# Side-chain replacements in a nanobody against an Acidovorax DUF3658 protein

The target is a DUF3658 domain-containing protein from an unclassified Acidovorax.

Target sequence: MKQEEAAALYEIYERALAVLSEAEPVIQALPDDEERRSAFRSHGEVIVKVLSSLRAPLVREYPALDTSSPAEDEPDTLLDPEEQEVVNRLTPEQIQRIDAQLLADCAAGWWRKSARIVGTAWQVLSKELPDVPVGFYAQRVMALAEAGSLEAQGNLHYMRFSEVRLPRGAESP

Starting nanobody, numbered sequentially along the chain: QLQLVESGGGLVQAGGSMRLSCAASRNIENYIFGWHRQAPGKQRELVAKIAKTVARYADSVKGRFTISRDNTKNTVYLQMNSLKVEDTAVYYCAAIDIFDFERYWGQGTQVTVSS

Computed backbone of the complex, before any changes:
Amino acid sequence: MKQEEAAALYEIYERALAVLSEAEPVIQALPDDEERRSAFRSHGEVIVKVLSSLRAPLVREYPALDTSSPAEDEPDTLLDPEEQEVVNRLTPEQIQRIDAQLLADCAAGWWRKSARIVGTAWQVLSKELPDVPVGFYAQRVMALAEAGSLEAQGNLHYMRFSEVRLPRGAESP
Amino acid sequence: QLQLVESGGGLVQAGGSMRLSCAASRNIENYIFGWHRQAPGKQRELVAKIAKTVARYADSVKGRFTISRDNTKNTVYLQMNSLKVEDTAVYYCAAIDIFDFERYWGQGTQVTVSS
Repeated sequence: MKQEEAAALYEIYERALAVLSEAEPVIQALPDDEERRSAFRSHGEVIVKVLSSLRAPLVREYPALDTSSPAEDEPDTLLDPEEQEVVNRLTPEQIQRIDAQLLADCAAGWWRKSARIVGTAWQVLSKELPDVPVGFYAQRVMALAEAGSLEAQGNLHYMRFSEVRLPRGAESP
Repeated sequence: QLQLVESGGGLVQAGGSMRLSCAASRNIENYIFGWHRQAPGKQRELVAKIAKTVARYADSVKGRFTISRDNTKNTVYLQMNSLKVEDTAVYYCAAIDIFDFERYWGQGTQVTVSS
């Protein structure tokens, strides 16, 4: 399916979902409890089917079409306020521990996905530093690259779309 | 490929409680899970997320909702207490593989809170 065709279908399904949502106040106003529950269940099943069978395949093929996508498209380096408070309390020694773990998983001879480096380090340290958000590990990869401790390619704000390695002459054992 | 199936939705009166389940098709140890919801006419929003043991919540649900996981059953739960009409939405389970950060979504389950 071409992108223009998928975009046309996506728009149609979005309008259909909006129209279907207009039924919810009407169903809510039904006086009989059993009838109301049955109507909401049937309504919800249809909405889920539109989302899962009609809309989701289009977004899977053309992710840029999902103008109503969840916040998961935000940078991986973005922290919510509660996560930022945890990070603000970290000591220099704890930050150095995270940096050391990130570097330990890198290689000098080849590129590795930022997501792999971050996920491995986060898992290793999850018992020692359980409250530190994974997004902070992504921020540290970016900081290490800016400092010259890592070479980077791609956009480091998105771990699936970036790669890192140790600078030449700094091989891991 | 990881498959996620939500269950437990339905109609509940305001002030009531409901528990959603998200069953995974394989071992979940190396996944971060979240519950998202999409109310009529609104964008999908994160409600709660859980890594191995640490959970985070949207401000609108703190103190009322609890996310948990049972790795032995490959299942993630959302316990919803003190439900409000504004909690009415389709609730989606989401998982992120911690080694490649690929995302997986369930089909969703309707939760309707009546006054």

None of these binders was made or assayed; all structures and binding effects are predictions.

## 1. Positions 55 and 101

Changing the binder's alanine 55 to proline and phenylalanine 101 to tryptophan is predicted to be neutral, so the starting nanobody remains the parent sequence. Neither residue at 55, in CDR2, keeps a steady contact with the target. Phe101, in CDR3, rests against the target's Ala115, Val134, Met159 and Arg160. Tryptophan trades the Ala115 contact for a hydrogen bond to target Asp76, with no evident gain.

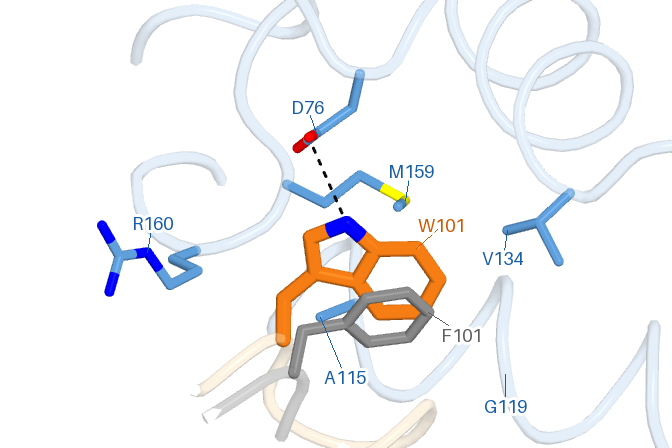
Phenylalanine 101 (gray) to tryptophan (orange), with target residues including Asp76, Val134 and Met159 in blue. Here and below, any dashes link polar atoms that lie close in one sampled model; only those that persist from model to model count as bonds in the text.

## 2. Position 101

With phenylalanine 101 to tryptophan alone, predicted binding is unchanged, and the parent sequence stays. The larger ring still meets the target's Val134, Met159 and Arg160, though not Ala115. This largely nonpolar patch seems to accept either aromatic side chain.

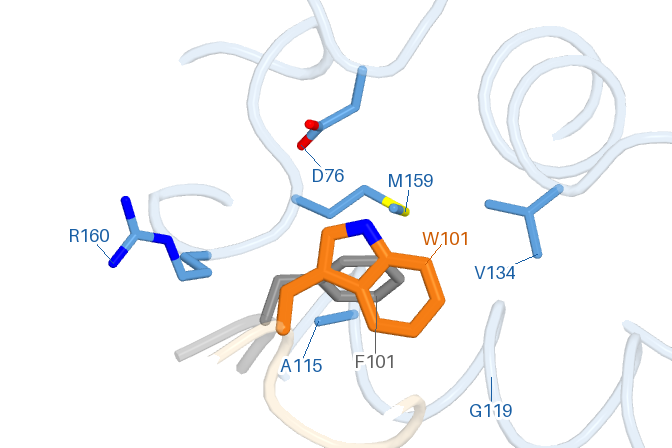
Phenylalanine 101 to tryptophan, beside target Ala115, Val134, Met159 and Arg160.

## 3. Positions 49 and 99

Combining lysine 49 to asparagine with phenylalanine 99 to valine gives a far poorer predicted binder. In the parent sequence, Lys49 forms a salt bridge with target Glu83, and Phe99 lies against target Arg116. The variant cannot be placed reliably on the target, and either replacement could be responsible.

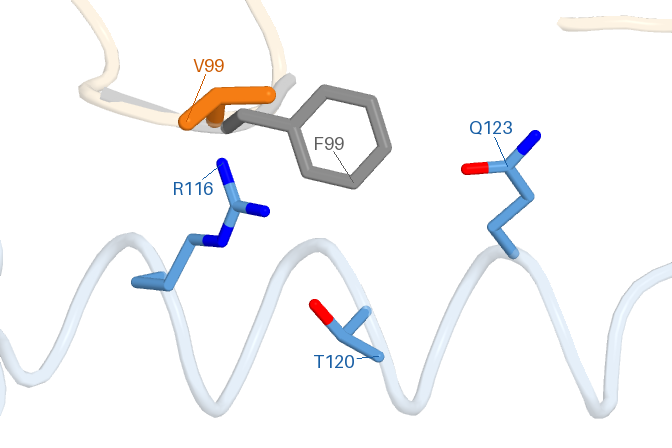
Phenylalanine 99 to valine, overlaid on the parent pose near target Arg116, Thr120 and Gln123.

## 4. Position 56

Arginine 56 to glutamate is predicted to be strongly deleterious. The binder's arginine sits against target Glu82, whereas the variant has no dependable binding pose. A negative charge is probably repelled here, since the target's Asp80, Glu82 and Glu83 form an acidic cluster.

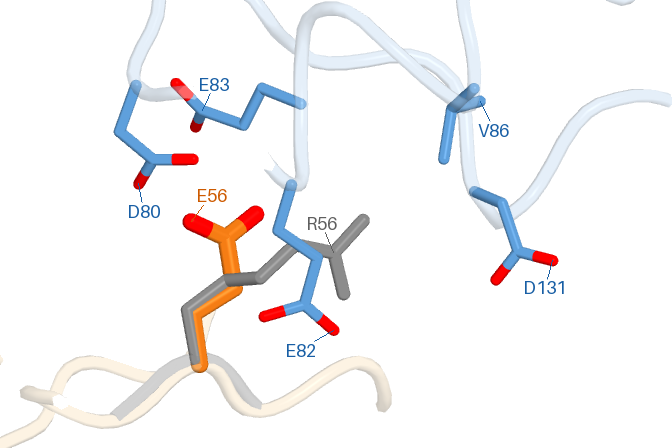
Arginine 56 to glutamate, overlaid on the parent pose near target Asp80, Glu82, Glu83 and Asp131.

## 5. Position 99

Phenylalanine 99 to serine reduces predicted binding and leaves the nanobody's placement uncertain. An aromatic ring offers a broad face to the target's Arg116, which a small, polar serine probably cannot match.

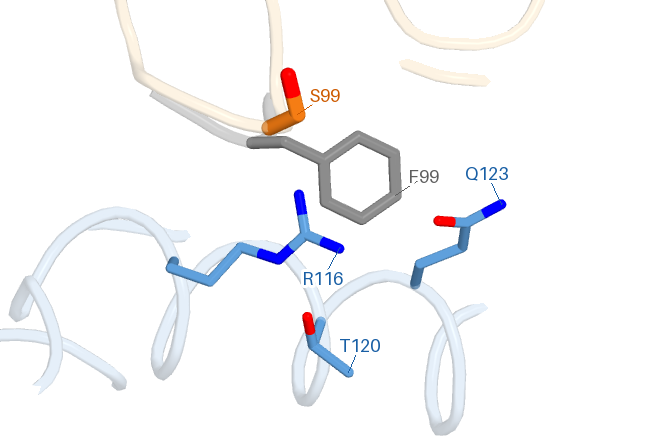
Phenylalanine 99 to serine, overlaid on the parent pose near target Arg116, Thr120 and Gln123.

## 6. Positions 56 and 100

A variant with arginine 56 to tyrosine and aspartate 100 to tyrosine is expected to be a weaker binder. Beforehand, Arg56 contacts target Glu82, while Asp100 only grazes target Ala115 and Arg160. Afterward, no trustworthy pose emerges. Losing a positive charge beside the acidic cluster may matter, but the two effects cannot be separated.

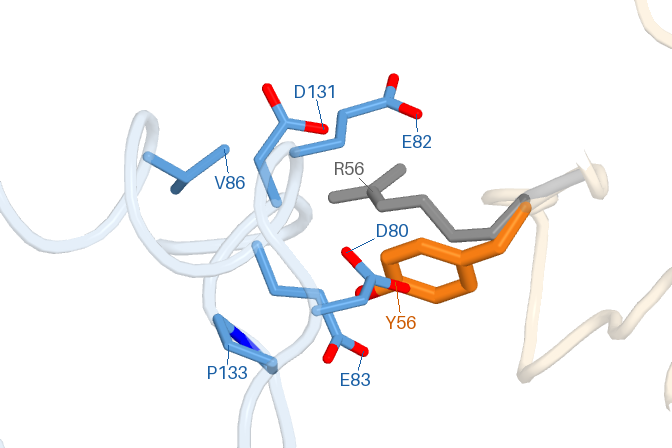
Arginine 56 to tyrosine, overlaid on the parent pose near target Glu82, Glu83 and Asp131.

## 7. Position 30

Asparagine 30 to lysine, in CDR1, is predicted to be deleterious. Asn30 hydrogen-bonds to the target's Gln123, and the lysine variant has no well-defined pose. A short, neutral amide may suit this partner better than a long, charged chain.

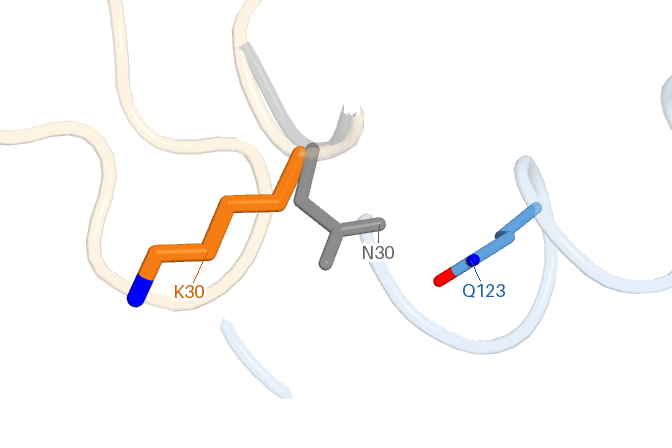
Asparagine 30 to lysine, overlaid on the parent pose near target Gln123.

## 8. Position 55

Alanine 55 to proline by itself leaves predicted binding unchanged and is not carried forward. The binder shifts on the target, but neither residue makes a lasting contact. This parent sequence apparently tolerates proline's restricted backbone.

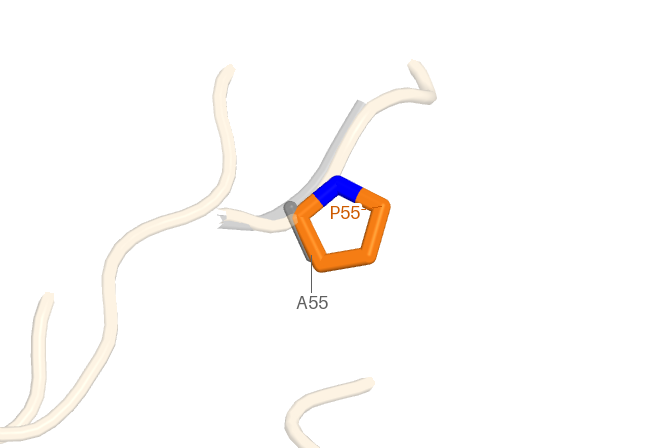
Alanine 55 to proline, with the parent overlaid on the new pose and no target residue close enough to draw.

## 9. Position 52

Predicted binding is sharply reduced by lysine 52 to glutamate. Lys52 leans on the target's Trp122, while the variant cannot be positioned with confidence. The cost could come from lost packing or from bringing a negative charge into CDR2, which faces several acidic target residues.

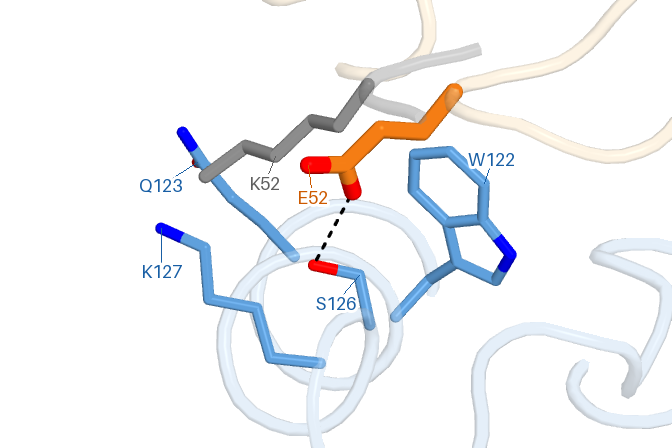
Lysine 52 to glutamate, beside target Trp122, Gln123, Ser126 and Lys127.

## 10. Position 49

Lysine 49 to asparagine alone makes a much poorer predicted binder, with no reliable pose. Asparagine is shorter and uncharged, so it cannot reproduce the salt bridge to target Glu83. This replacement is enough to cause a loss like that of variant 3.

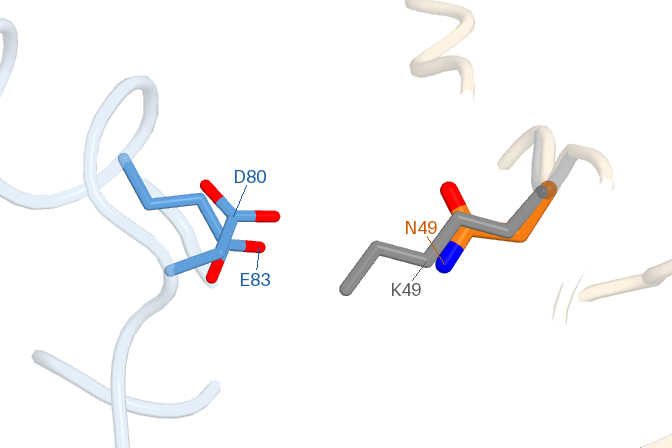
Lysine 49 to asparagine, overlaid on the parent pose near target Asp80 and Glu83.

## 11. Position 32

Isoleucine 32 to leucine is predicted to be beneficial, and this variant becomes the parent sequence. Ile32 has no consistent target contact, but Leu32 reaches the target's Trp122. The pose adjusts, and binder Phe101 also gains contact with target Val118. These two side chains are isomers, so the benefit probably comes from shape: leucine branches one carbon farther from the backbone, which may fit the tryptophan ring better.

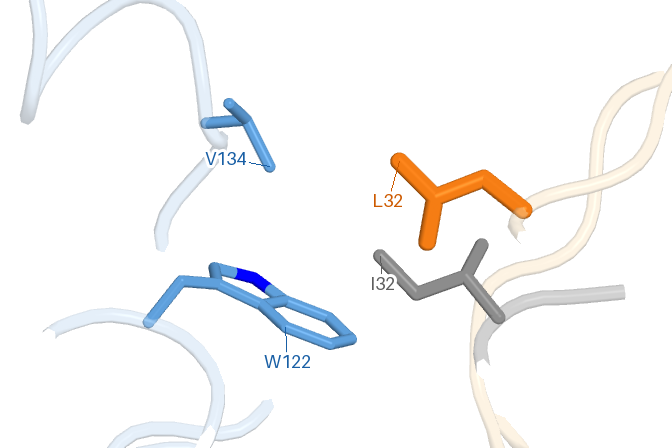
Isoleucine 32 to leucine, beside target Trp122 and Val134.

## 12. Position 102

Glutamate 102 to arginine improves predicted binding and joins Leu32 in the parent sequence. Local charge does not explain this, because a salt bridge to target Arg160 gives way to two positive side chains lying against each other.

The binder also moves. Its Arg103 gains a salt bridge to target Asp76 and its Val54 meets target Asp131, while its Arg44 leaves target Pro70. The new contacts may outweigh the repulsion.

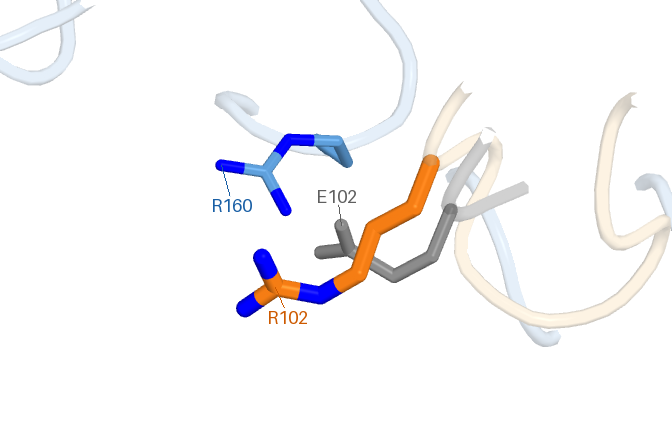
Glutamate 102 to arginine, beside target Arg160.

## 13. Position 54

With valine 54 to leucine, the nanobody is expected to be a much weaker binder. Both side chains touch the target's Asp131, but the pose changes and binder Lys52 loses a hydrogen bond to target Gln123. The extra bulk may push CDR2 out of position.

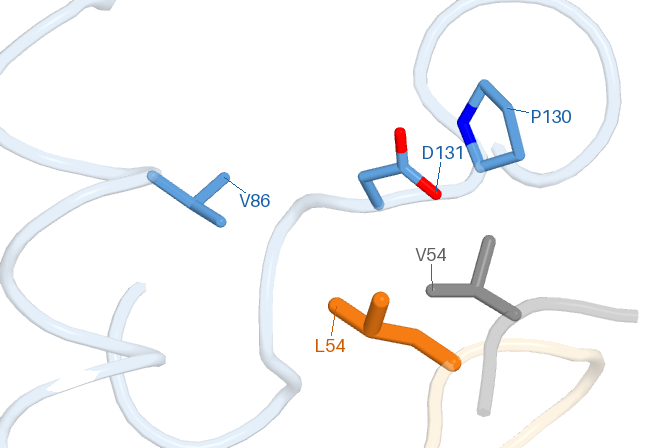
Valine 54 to leucine, beside target Val86, Pro130 and Asp131.

## 14. Position 55

On the current parent sequence, alanine 55 to proline is predicted to be deleterious. Position 55 still has no stable target contact. As the pose moves, binder Phe99 gains target Thr120, but binder Lys52 loses its hydrogen bond to target Gln123 and its packing against Ser126. The effect seems indirect, and shows that a previously neutral replacement can become costly once other positions change.

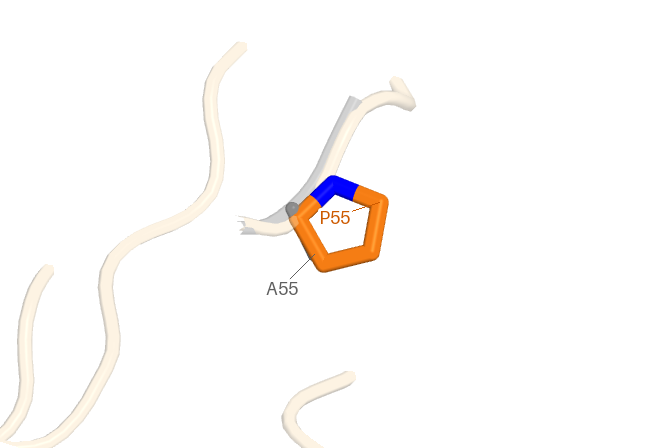
Alanine 55 to proline, with the parent overlaid on the new pose and no target residue within drawing range.

## 15. Position 49

Lysine 49 to histidine yields a poorer predicted binder. Lys49 now forms salt bridges with both Asp80 and Glu83 of the target. Histidine, usually uncharged, manages a hydrogen bond to the first and packing against the second, probably an inadequate substitute. The pose also shifts, separating binder Lys52 from target Gln123 and Ser126, and binder Val54 from target Asp131.

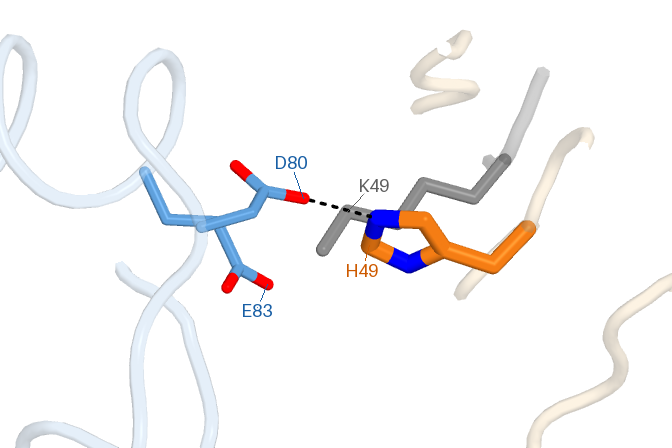
Lysine 49 to histidine, beside target Asp80 and Glu83.

## 16. Position 56

Arginine 56 to phenylalanine greatly reduces predicted binding. The ring preserves packing against target Glu82 and Glu83 but cannot supply arginine's hydrogen bond to the backbone of target Asp131. In the altered pose, the links from binder Lys52 to target Gln123 and binder Arg103 to target Asp76 also disappear. Filling the space is apparently not enough on this acidic surface.

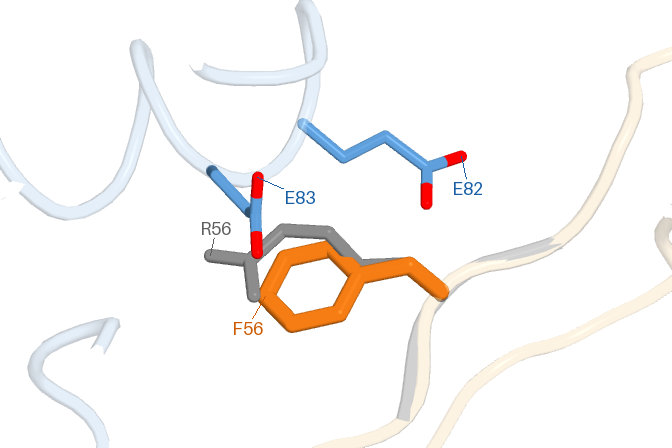
Arginine 56 to phenylalanine, with the parent overlaid on the new pose near target Glu82 and Glu83.

## 17. Positions 52 and 97

Together, lysine 52 to glycine and aspartate 97 to tyrosine give a better predicted binder, and both enter the parent sequence. Lys52 had packed against the target's Trp122 and Ser126 and hydrogen-bonded to Gln123 and Ser126; glycine merely brushes Trp122. Neither residue at 97 holds a steady target contact. The binder resettles, with Phe99 gaining target Thr120 and Val54 leaving target Asp131.

These contacts do not explain the gain. Greater backbone freedom or removal of a negative charge might help, but neither replacement can be credited alone.

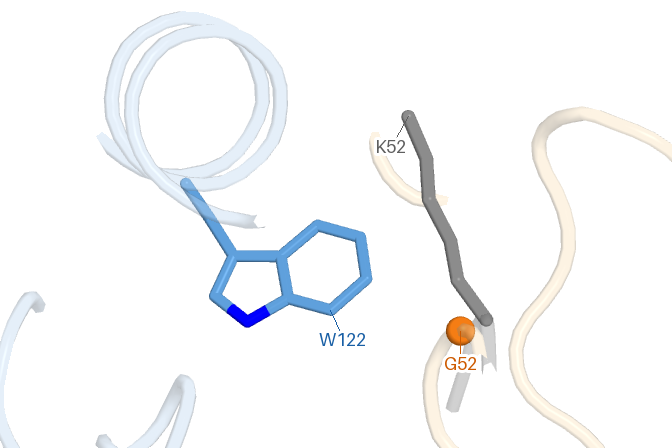
Lysine 52 to glycine, with the parent overlaid on the new pose near target Trp122.

## 18. Positions 49 and 101

Pairing lysine 49 to histidine with phenylalanine 101 to arginine is predicted to be highly deleterious, and no credible pose results. In the parent sequence, Lys49 bridges target Asp80 and Glu83, while Phe101 nestles among target Asp76, Ala115, Val118, Val134, Met159 and Arg160. Histidine was already costly in variant 15. A charge in the mostly nonpolar patch may add to the loss, though its share is unknown.

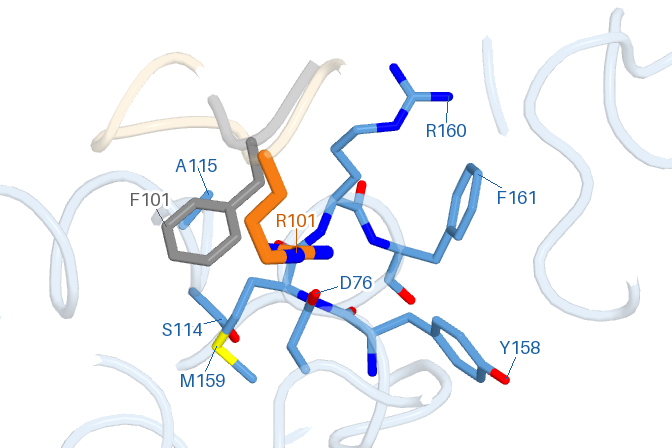
Phenylalanine 101 to arginine, overlaid on the parent pose near target Asp76, Ala115, Met159 and Arg160.

## The final design

Variant 17 is the best of the series and a far better predicted binder than the start, with a confidently modelled interface. It carries isoleucine 32 to leucine, lysine 52 to glycine, aspartate 97 to tyrosine and glutamate 102 to arginine.

Final sequence: QLQLVESGGGLVQAGGSMRLSCAASRNIENYLFGWHRQAPGKQRELVAKIAGTVARYADSVKGRFTISRDNTKNTVYLQMNSLKVEDTAVYYCAAIYIFDFRRYWGQGTQVTVSS

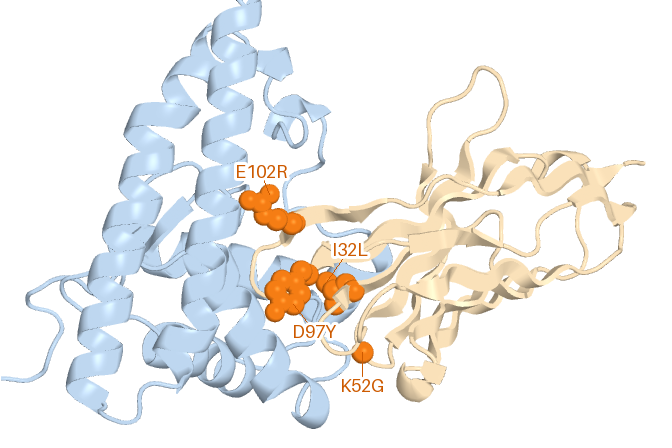
The final complex, with the target pale blue, the binder pale orange and side chains that differ from the start as orange spheres.

## What this target wants from a binder

The predictions favor positive side chains facing the target's acidic residues. Binder Lys49 pairs with target Asp80 and Glu83, Lys62 with target Glu82, and Arg103 with target Asp73 and Asp76. Binder Arg56 lies against target Glu83 and hydrogen-bonds to the Asp131 backbone.

They also favor well-fitted nonpolar packing. The binder's Leu32, Ala51 and Ile98 gather around target Trp122, Phe99 covers target Arg116, Gly119 and Thr120, and an aromatic ring at 101 occupies the patch around target Val134 and Met159. Binder Asn30 adds a hydrogen bond to target Gln123. Arginine is preferred to glutamate at 102, while Gly52 and Tyr97 are supported only as a pair.

In the binder, the predictions argue against removing the positive charge at 49 or 56, shrinking Phe99, or introducing lysine at 30, glutamate at 52 or leucine at 54. Proline at 55 is neutral at best.